Side-chain swaps in a nanobody against a bacterial DUF2185 protein

The nanobody covers a mixed surface on its target, a bacterial DUF2185 domain-containing protein: strands bearing hydrophobic side chains, a loop rich in aspartates, a short helix and the basic C-terminal end. All structures and outcomes here are computed, so statements about binding describe how good a modelled interface looks and are untested by experiment.

Target sequence: MKFPFEDAPNMATITCCHVIDREKPILYVSHDADDGMWQFLCGEVHELEDGKIVSLYKIFDMDNTVGALYKMPCGYCAERAAVTEGWTIRKK

Starting nanobody: QVQLVETGGGLVQPGGSLRLSCTASGYSFSGAIMNWVRQAPGKGLEWLSGINGDGDSKYYVDSVKGRFTISRDNAKNTLYLQMNSLQPDDTAVYFCARKDLATRSNPGETYWGQGTQVTVSS

The predicted pose of the binder on its target:
């Protein structure tokens, strides 16, 4: 699947250790309004130290289904019940 | 209340070096993702580099790779940016920023310092 984001593939994003360690899938995505940062999270409650910084390409390589969100504007988030489900997008 | 204070800015000649520090007070520095962000005159914010709580993941934009090094000392609640080979295009206000993980109830908050001016000029 071709990388659909207009953002550079080496753009920094935030994820959690649960995603990087492949313990949990990406179920919650935020495109933050204040700085344009993307966050790709498992959706569980997190401690501060759970945060990791990775490239947007790394996230897409791990789970290309996040590519469906490529046009989600800043200030929106998306959630899904499982990797096989569609995204529910809402304004934050 | 998280407070972030940047120091170490100043005037430097092209090719020079500066080390910026950002000291956090209030709550939790040690687990938080920290970033350096700059704003050149008349331009938007540029996110230069970030580092996670234990320092095992870091990012740099291409324009500063090899010249700038981000680091942290959690015992001192301090974030650093070592800037080498400075050029006039690096002239900007440099901000320290703490970025929290988003939750379903709250966006990922950014806490900003006041900034420190770096000027690279002959």
């Amino acid at each position: 699947m071709k990388f659909p984001f207009e953002d550079a593939p080496n753009m920094a994003t935030i994820t959690c250790c649960h995603v990087i360690d492949r313990e949990k899938p990406i179920l919650y995505v935020s495109h933050d309004a204040d700085d344009g940062m993307w966050q790709f999270l498992c959706g569980e409650v997190h401690e501060l130290e759970d945060g990791k910084i990775v490239s947007l390409y790394k996230i897409f390589d791990m789970d290309n289904t996040v590519g469906a969100l490529y046009k989600m504007p800043c200030g929106y988030c998306a959630e899904r019940a499982a990797v096989t489900e569609g995204w529910t997008i809402r304004k934050k | 209340q998280v407070q972030l204070v940047e120091t170490g800015g100043g005037l430097v000649q092209p090719g020079g070096s500066l080390r910026l520090s950002c000291t956090a007070s209030g709550y939790s520095f040690s687990g938080a993702i920290m970033n350096w962000v700059r704003q050149a005159p008349g331009k938007g914010l540029e996110w230069l580099s970030g580092i996670n709580g234990d320092g095992d993941s870091k990012y740099y934009v291409d324009s500063v790779k090899g010249r700038f090094t981000i680091s942290r000392d959690n015992a001192k609640n301090t974030l650093y940016l070592q800037m080498n080979s400075l050029q006039p295009d690096d002239t900007a206000v440099y901000f320290c920023a703490r970025k929290d993980l988003a939750t379903r109830s709250n966006p990922g908050e950014t806490y900003w310092g006041q900034g420190t001016q770096v000027t690279v000029s002959s």

Residues are numbered sequentially along each chain, not by an antibody scheme. In the starting model, the binder's CDR1 and CDR2 loops lie around target I53, while CDR3 reaches from the acidic loop to target Y28 and R90. This design is the first lead, and each variant is built on the current lead and compared with it.

1. L101I alters a CDR3 leucine that rests against target H46, D50 and G51. The variant scores level with the current lead and is not kept. Isoleucine holds the same contacts and adds target L41, which suggests that either aliphatic shape fits here.

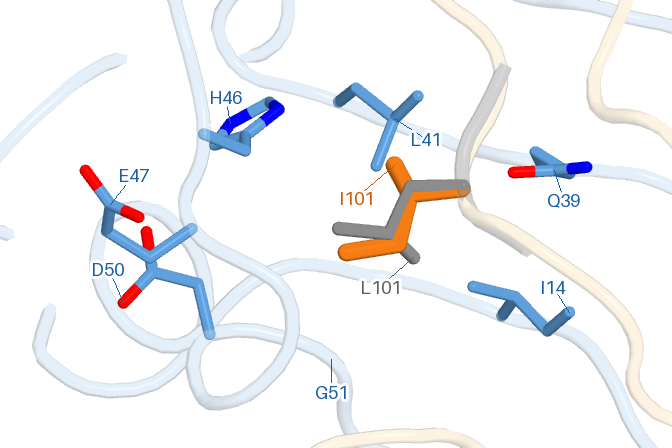
L101I, with the old side chain in gray, the new one in orange and target residues, including L41, H46, D50 and G51, in blue. Dashes in these pictures mark polar contacts in a single prediction; the description keeps to bonds found in a majority of the models.

2. G31F replaces a CDR1 glycine that only grazes L48 and E49 in the target's helix. Predicted affinity decreases, and glycine stays. The ring packs against both residues, so the contacts alone do not explain the loss. The loop may need glycine's backbone freedom.

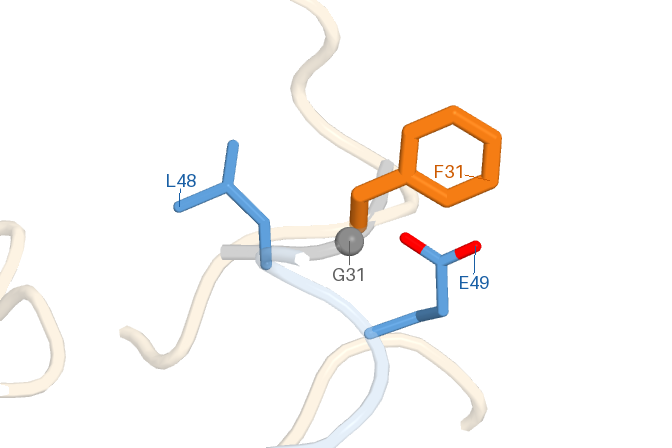
G31F beside target L48 and E49.

3. R104K and T110H come together in CDR3. Binder R104 lies against target Y28, forms a salt bridge with E79 and hydrogen-bonds to the G43 backbone, while binder T110 hydrogen-bonds to target D34. The pair is predicted to destabilize the complex and is dropped. Lysine still meets target Y28 and keeps a backbone bond to R90, but loses the salt bridge and the G43 hydrogen bond. Histidine bonds to target D35 instead of D34. Losing arginine's longer, many-pronged head is a plausible cause, although neither swap is tested alone.

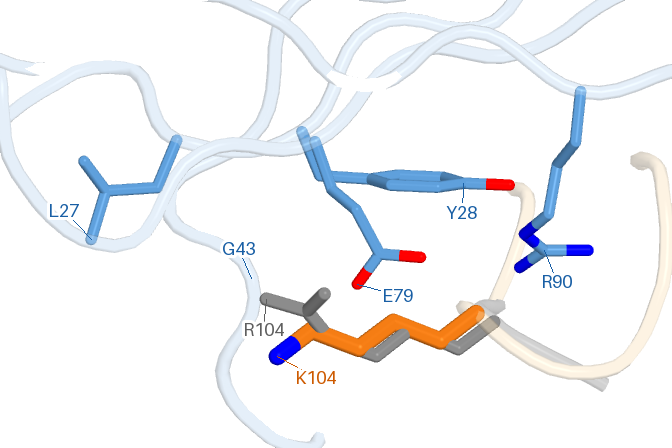
R104K among target Y28, G43, E79 and R90.

4. S28I changes a CDR1 serine that brushes target L48, and D56S changes a CDR2 aspartate that forms a salt bridge with target K52. This variant scores below the current lead and is set aside. The isoleucine remains marginal and the new serine has no lasting contact, though binder G31 gains a backbone bond to target E49. The missing charge pair may be the cost, but the two swaps cannot be separated.

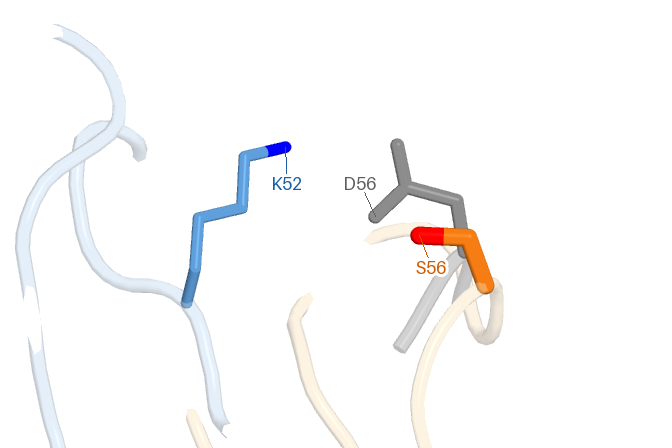
D56S near target K52.

5. N52D adds a negative charge in CDR2, where asparagine lightly touches target G51, K52 and I53. Predicted affinity is essentially unchanged, and the lead stands. The new aspartate makes little contact itself. Target K52 trades its salt bridge from binder D56 to D54, and binder S57 loses its bond to the target I53 backbone. The loop seems to rearrange its contacts without net benefit.

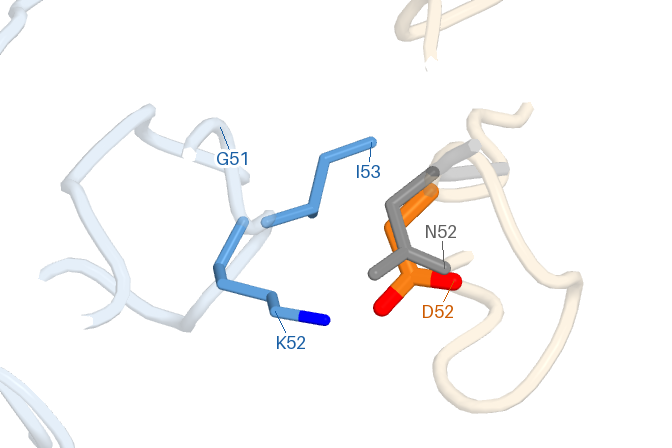
N52D alongside target G51, K52 and I53.

6. T110L replaces the CDR3 threonine that hydrogen-bonds to target D34. There is neither a predicted gain nor a loss, so threonine remains. Leucine only skims target D34 and D35. Elsewhere, binder D54 gains a salt bridge to target K52 and binder W47 leaves target D35. The threonine's bond appears dispensable, or else is compensated.

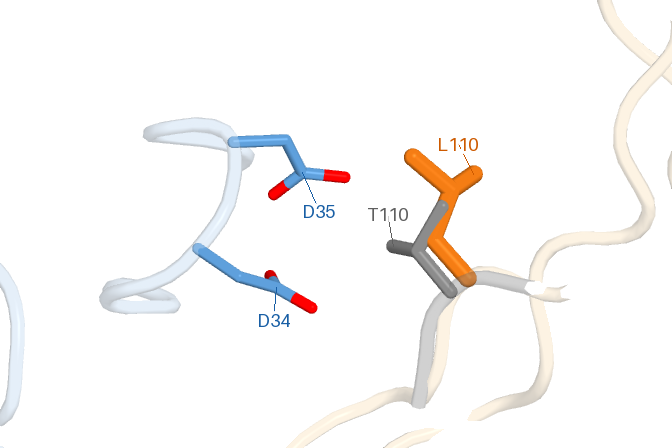
T110L next to target D34 and D35.

7. T103S removes a methyl group from a CDR3 residue whose backbone hydrogen-bonds to target Y28. The variant ties with the current lead and is not adopted. Serine keeps the bond, as expected of a contact made by the main chain.

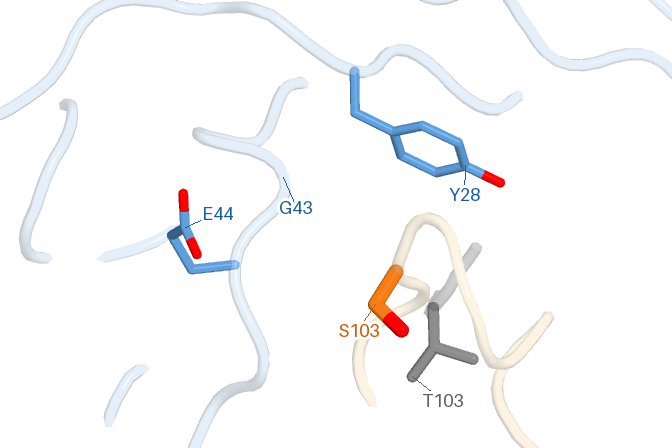
T103S with target Y28, G43 and E44.

8. R98S shortens a CDR3 arginine that leans on target L48. The result is a predicted loss, and arginine is retained. Serine makes no persistent contact with the target. Arginine's long side chain probably serves to cover the leucine, and it may also support the loop.

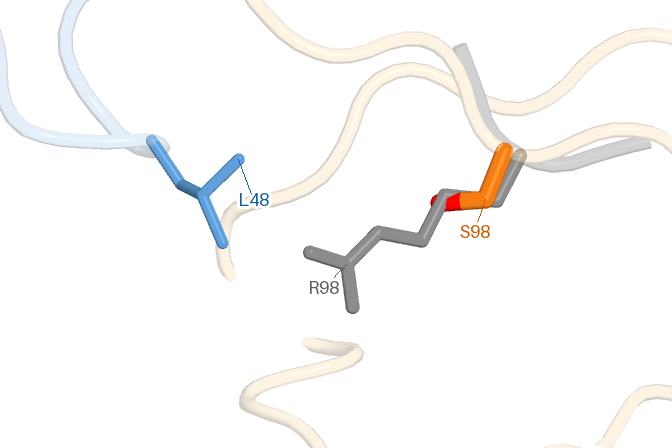
R98S near target L48.

9. I33W enlarges a CDR1 isoleucine nestled against target I14, G51 and I53. The variant scores far below the current lead and is discarded. The complex can no longer be modelled with confidence, so there are no new contacts to interpret. The likely reason is that tryptophan is too large for this closely fitted hydrophobic patch.

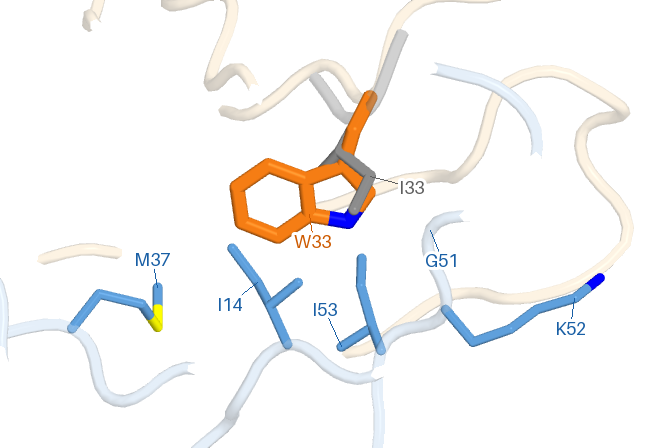
I33W with target I14, M37, G51 and I53.

10. K99N replaces a CDR3 lysine that forms salt bridges with target D32, D34 and D35 and lies along I14 and M37. Predicted affinity decreases sharply, and lysine stays. Asparagine still touches target I14 and hydrogen-bonds to D35, but the salt bridges vanish. Lysine seems to suit this site in two ways, with its hydrocarbon stem on the nonpolar residues and its charged tip among the aspartates.

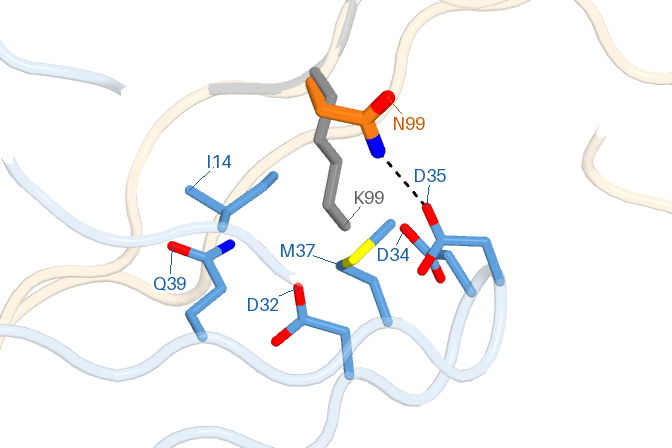
K99N among target I14, D32, D34, D35 and M37.

11. K58F changes a CDR2 lysine that has no stable contact with the target. The swap is predicted to stabilize the complex, and this variant becomes the current lead. Phenylalanine only brushes target I53. Binder D54 gains a salt bridge to target K52, while binder D62 loses its bond to target N10. That salt bridge also appears in variants 5 and 6 without benefit, so the contacts leave the gain largely unexplained.

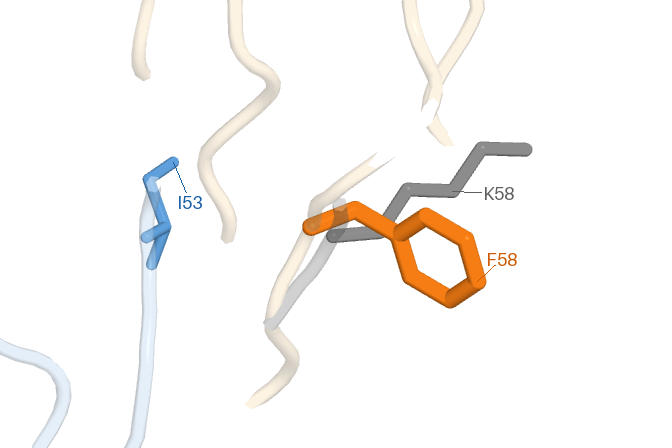
K58F beside target I53.

12. N106E makes a CDR3 position acidic, where asparagine hydrogen-bonds through its backbone to target K92. Predicted affinity holds steady, and the lead is unchanged. Glutamate keeps the backbone bond but forms no salt bridge, suggesting that a nearby opposite charge is not enough.

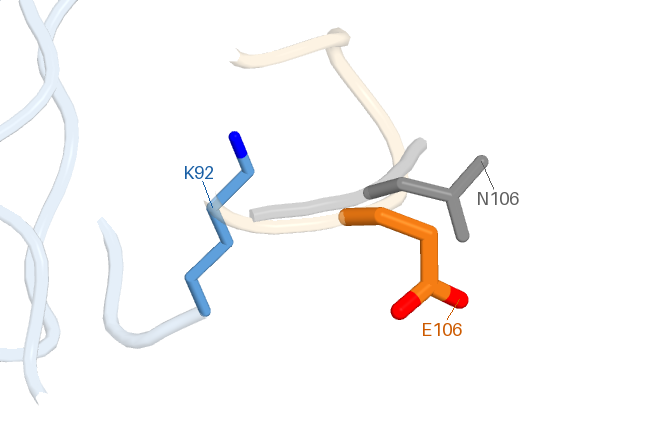
N106E near target K92.

13. T103A trims the CDR3 threonine whose backbone, in the current lead, bonds to target Y28 and K92. The variant scores about the same and is not carried forward. The bond to target Y28 survives, while the one to K92 is lost, as is the bond from binder D100 to target Q39. Binder Y59 gains contact with target M37. Together with variant 7, this implies that the threonine side chain matters little.

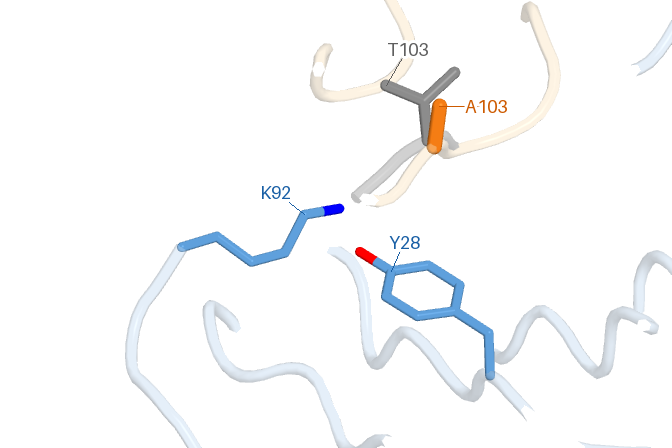
T103A with target Y28 and K92.

14. A102W puts a large ring on a CDR3 residue whose backbone bonds to target Q39. A predicted loss follows, and alanine is kept. Tryptophan retains that bond and contacts target Y28, S30, C77 and K92. However, binder D100, T103 and R104 lose their backbone bonds to target Q39, Y28 and R90, respectively. The ring probably displaces the loop, costing more than the added packing returns.

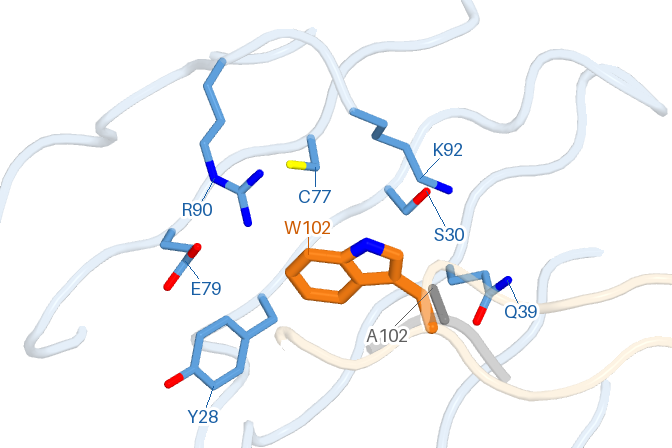
A102W amid target Y28, S30, Q39, C77 and K92.

15. N106E and P107D are combined in CDR3, where the asparagine's backbone bonds to target K92 and the proline scarcely reaches it. Predicted affinity increases, and both swaps enter the current lead. Binder D107 forms a salt bridge with target K92 and a hydrogen bond to the A33 backbone, despite lying against the like-charged D32. Binder E106 keeps the backbone bond, and L101 adds contacts with target I14 and L41. Since N106E alone is neutral, the aspartate probably supplies the gain, though the two may cooperate.

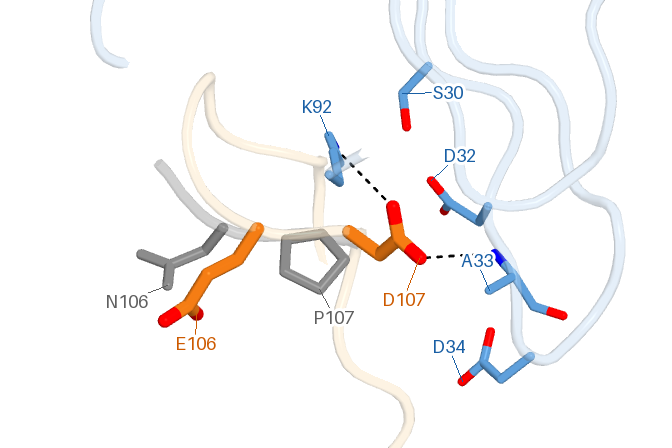
N106E and P107D near target D32, A33 and K92.

16. M34S shrinks a CDR1 methionine that makes no sustained target contact. The variant scores above the current lead and replaces it. Serine does not engage the target either, but binder G31 gains a backbone-to-backbone bond with target E49, and binder K99 settles against target I14. The effect looks indirect, perhaps a change in how CDR1 sits.

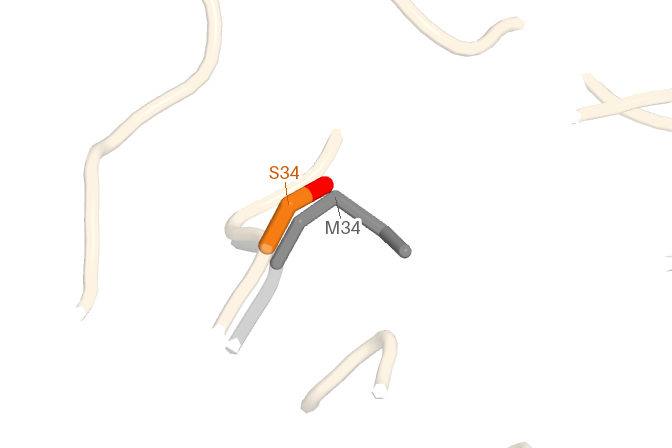
M34S, with no target residue close enough to be drawn.

17. D107T replaces the CDR3 aspartate that pairs with target K92, bonds to the A33 backbone and lies next to D32. The swap is predicted to destabilize the complex and is rejected. Threonine makes only glancing contact with target D32 and K92, and the losses elsewhere include the backbone bond from binder G108 to target D32. The aspartate's polar contacts apparently outweigh any repulsion from its acidic neighbor.

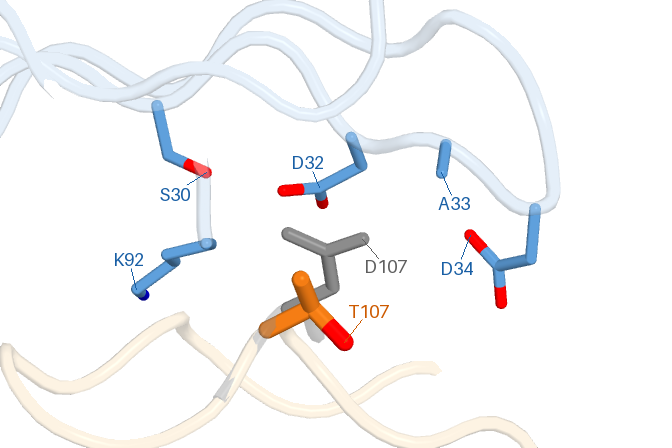
D107T near target D32, A33 and K92.

The best design is variant 16, which carries M34S, K58F, N106E and P107D. It scores far above the starting nanobody, and its interface is predicted with confidence.

Final nanobody: QVQLVETGGGLVQPGGSLRLSCTASGYSFSGAISNWVRQAPGKGLEWLSGINGDGDSFYYVDSVKGRFTISRDNAKNTLYLQMNSLQPDDTAVYFCARKDLATRSEDGETYWGQGTQVTVSS

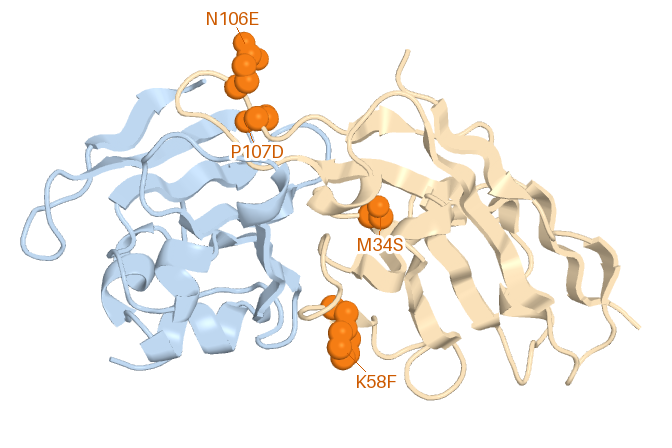
The whole final complex, with the target in pale blue, the binder in pale orange and the side chains that differ from the start as orange spheres.

The predictions favor a binder anchored by a compact hydrophobic side chain at position 33, against target I14 and I53, and by a lysine at 99 that reaches the target's aspartate loop. Around these, they favor arginine at binder position 98 over target L48, leucine or isoleucine at 101, and aspartate at 107 facing target K92. Binder R104 opposite target E79 and binder D56 opposite target K52 also seem worth keeping, although that evidence comes from paired swaps. Serine at binder position 34 and phenylalanine at 58 bring predicted gains with little or no direct contact, while positions 52, 103, 106 and 110 tolerate the single swaps tried.

The models disfavor large aromatic rings at binder positions 31, 33 and 102, and short neutral replacements at 98, 99 and 107. Much of CDR3 holds this target through its backbone, so the predictions favor side chains that leave those hydrogen bonds in place over ones that simply add contact.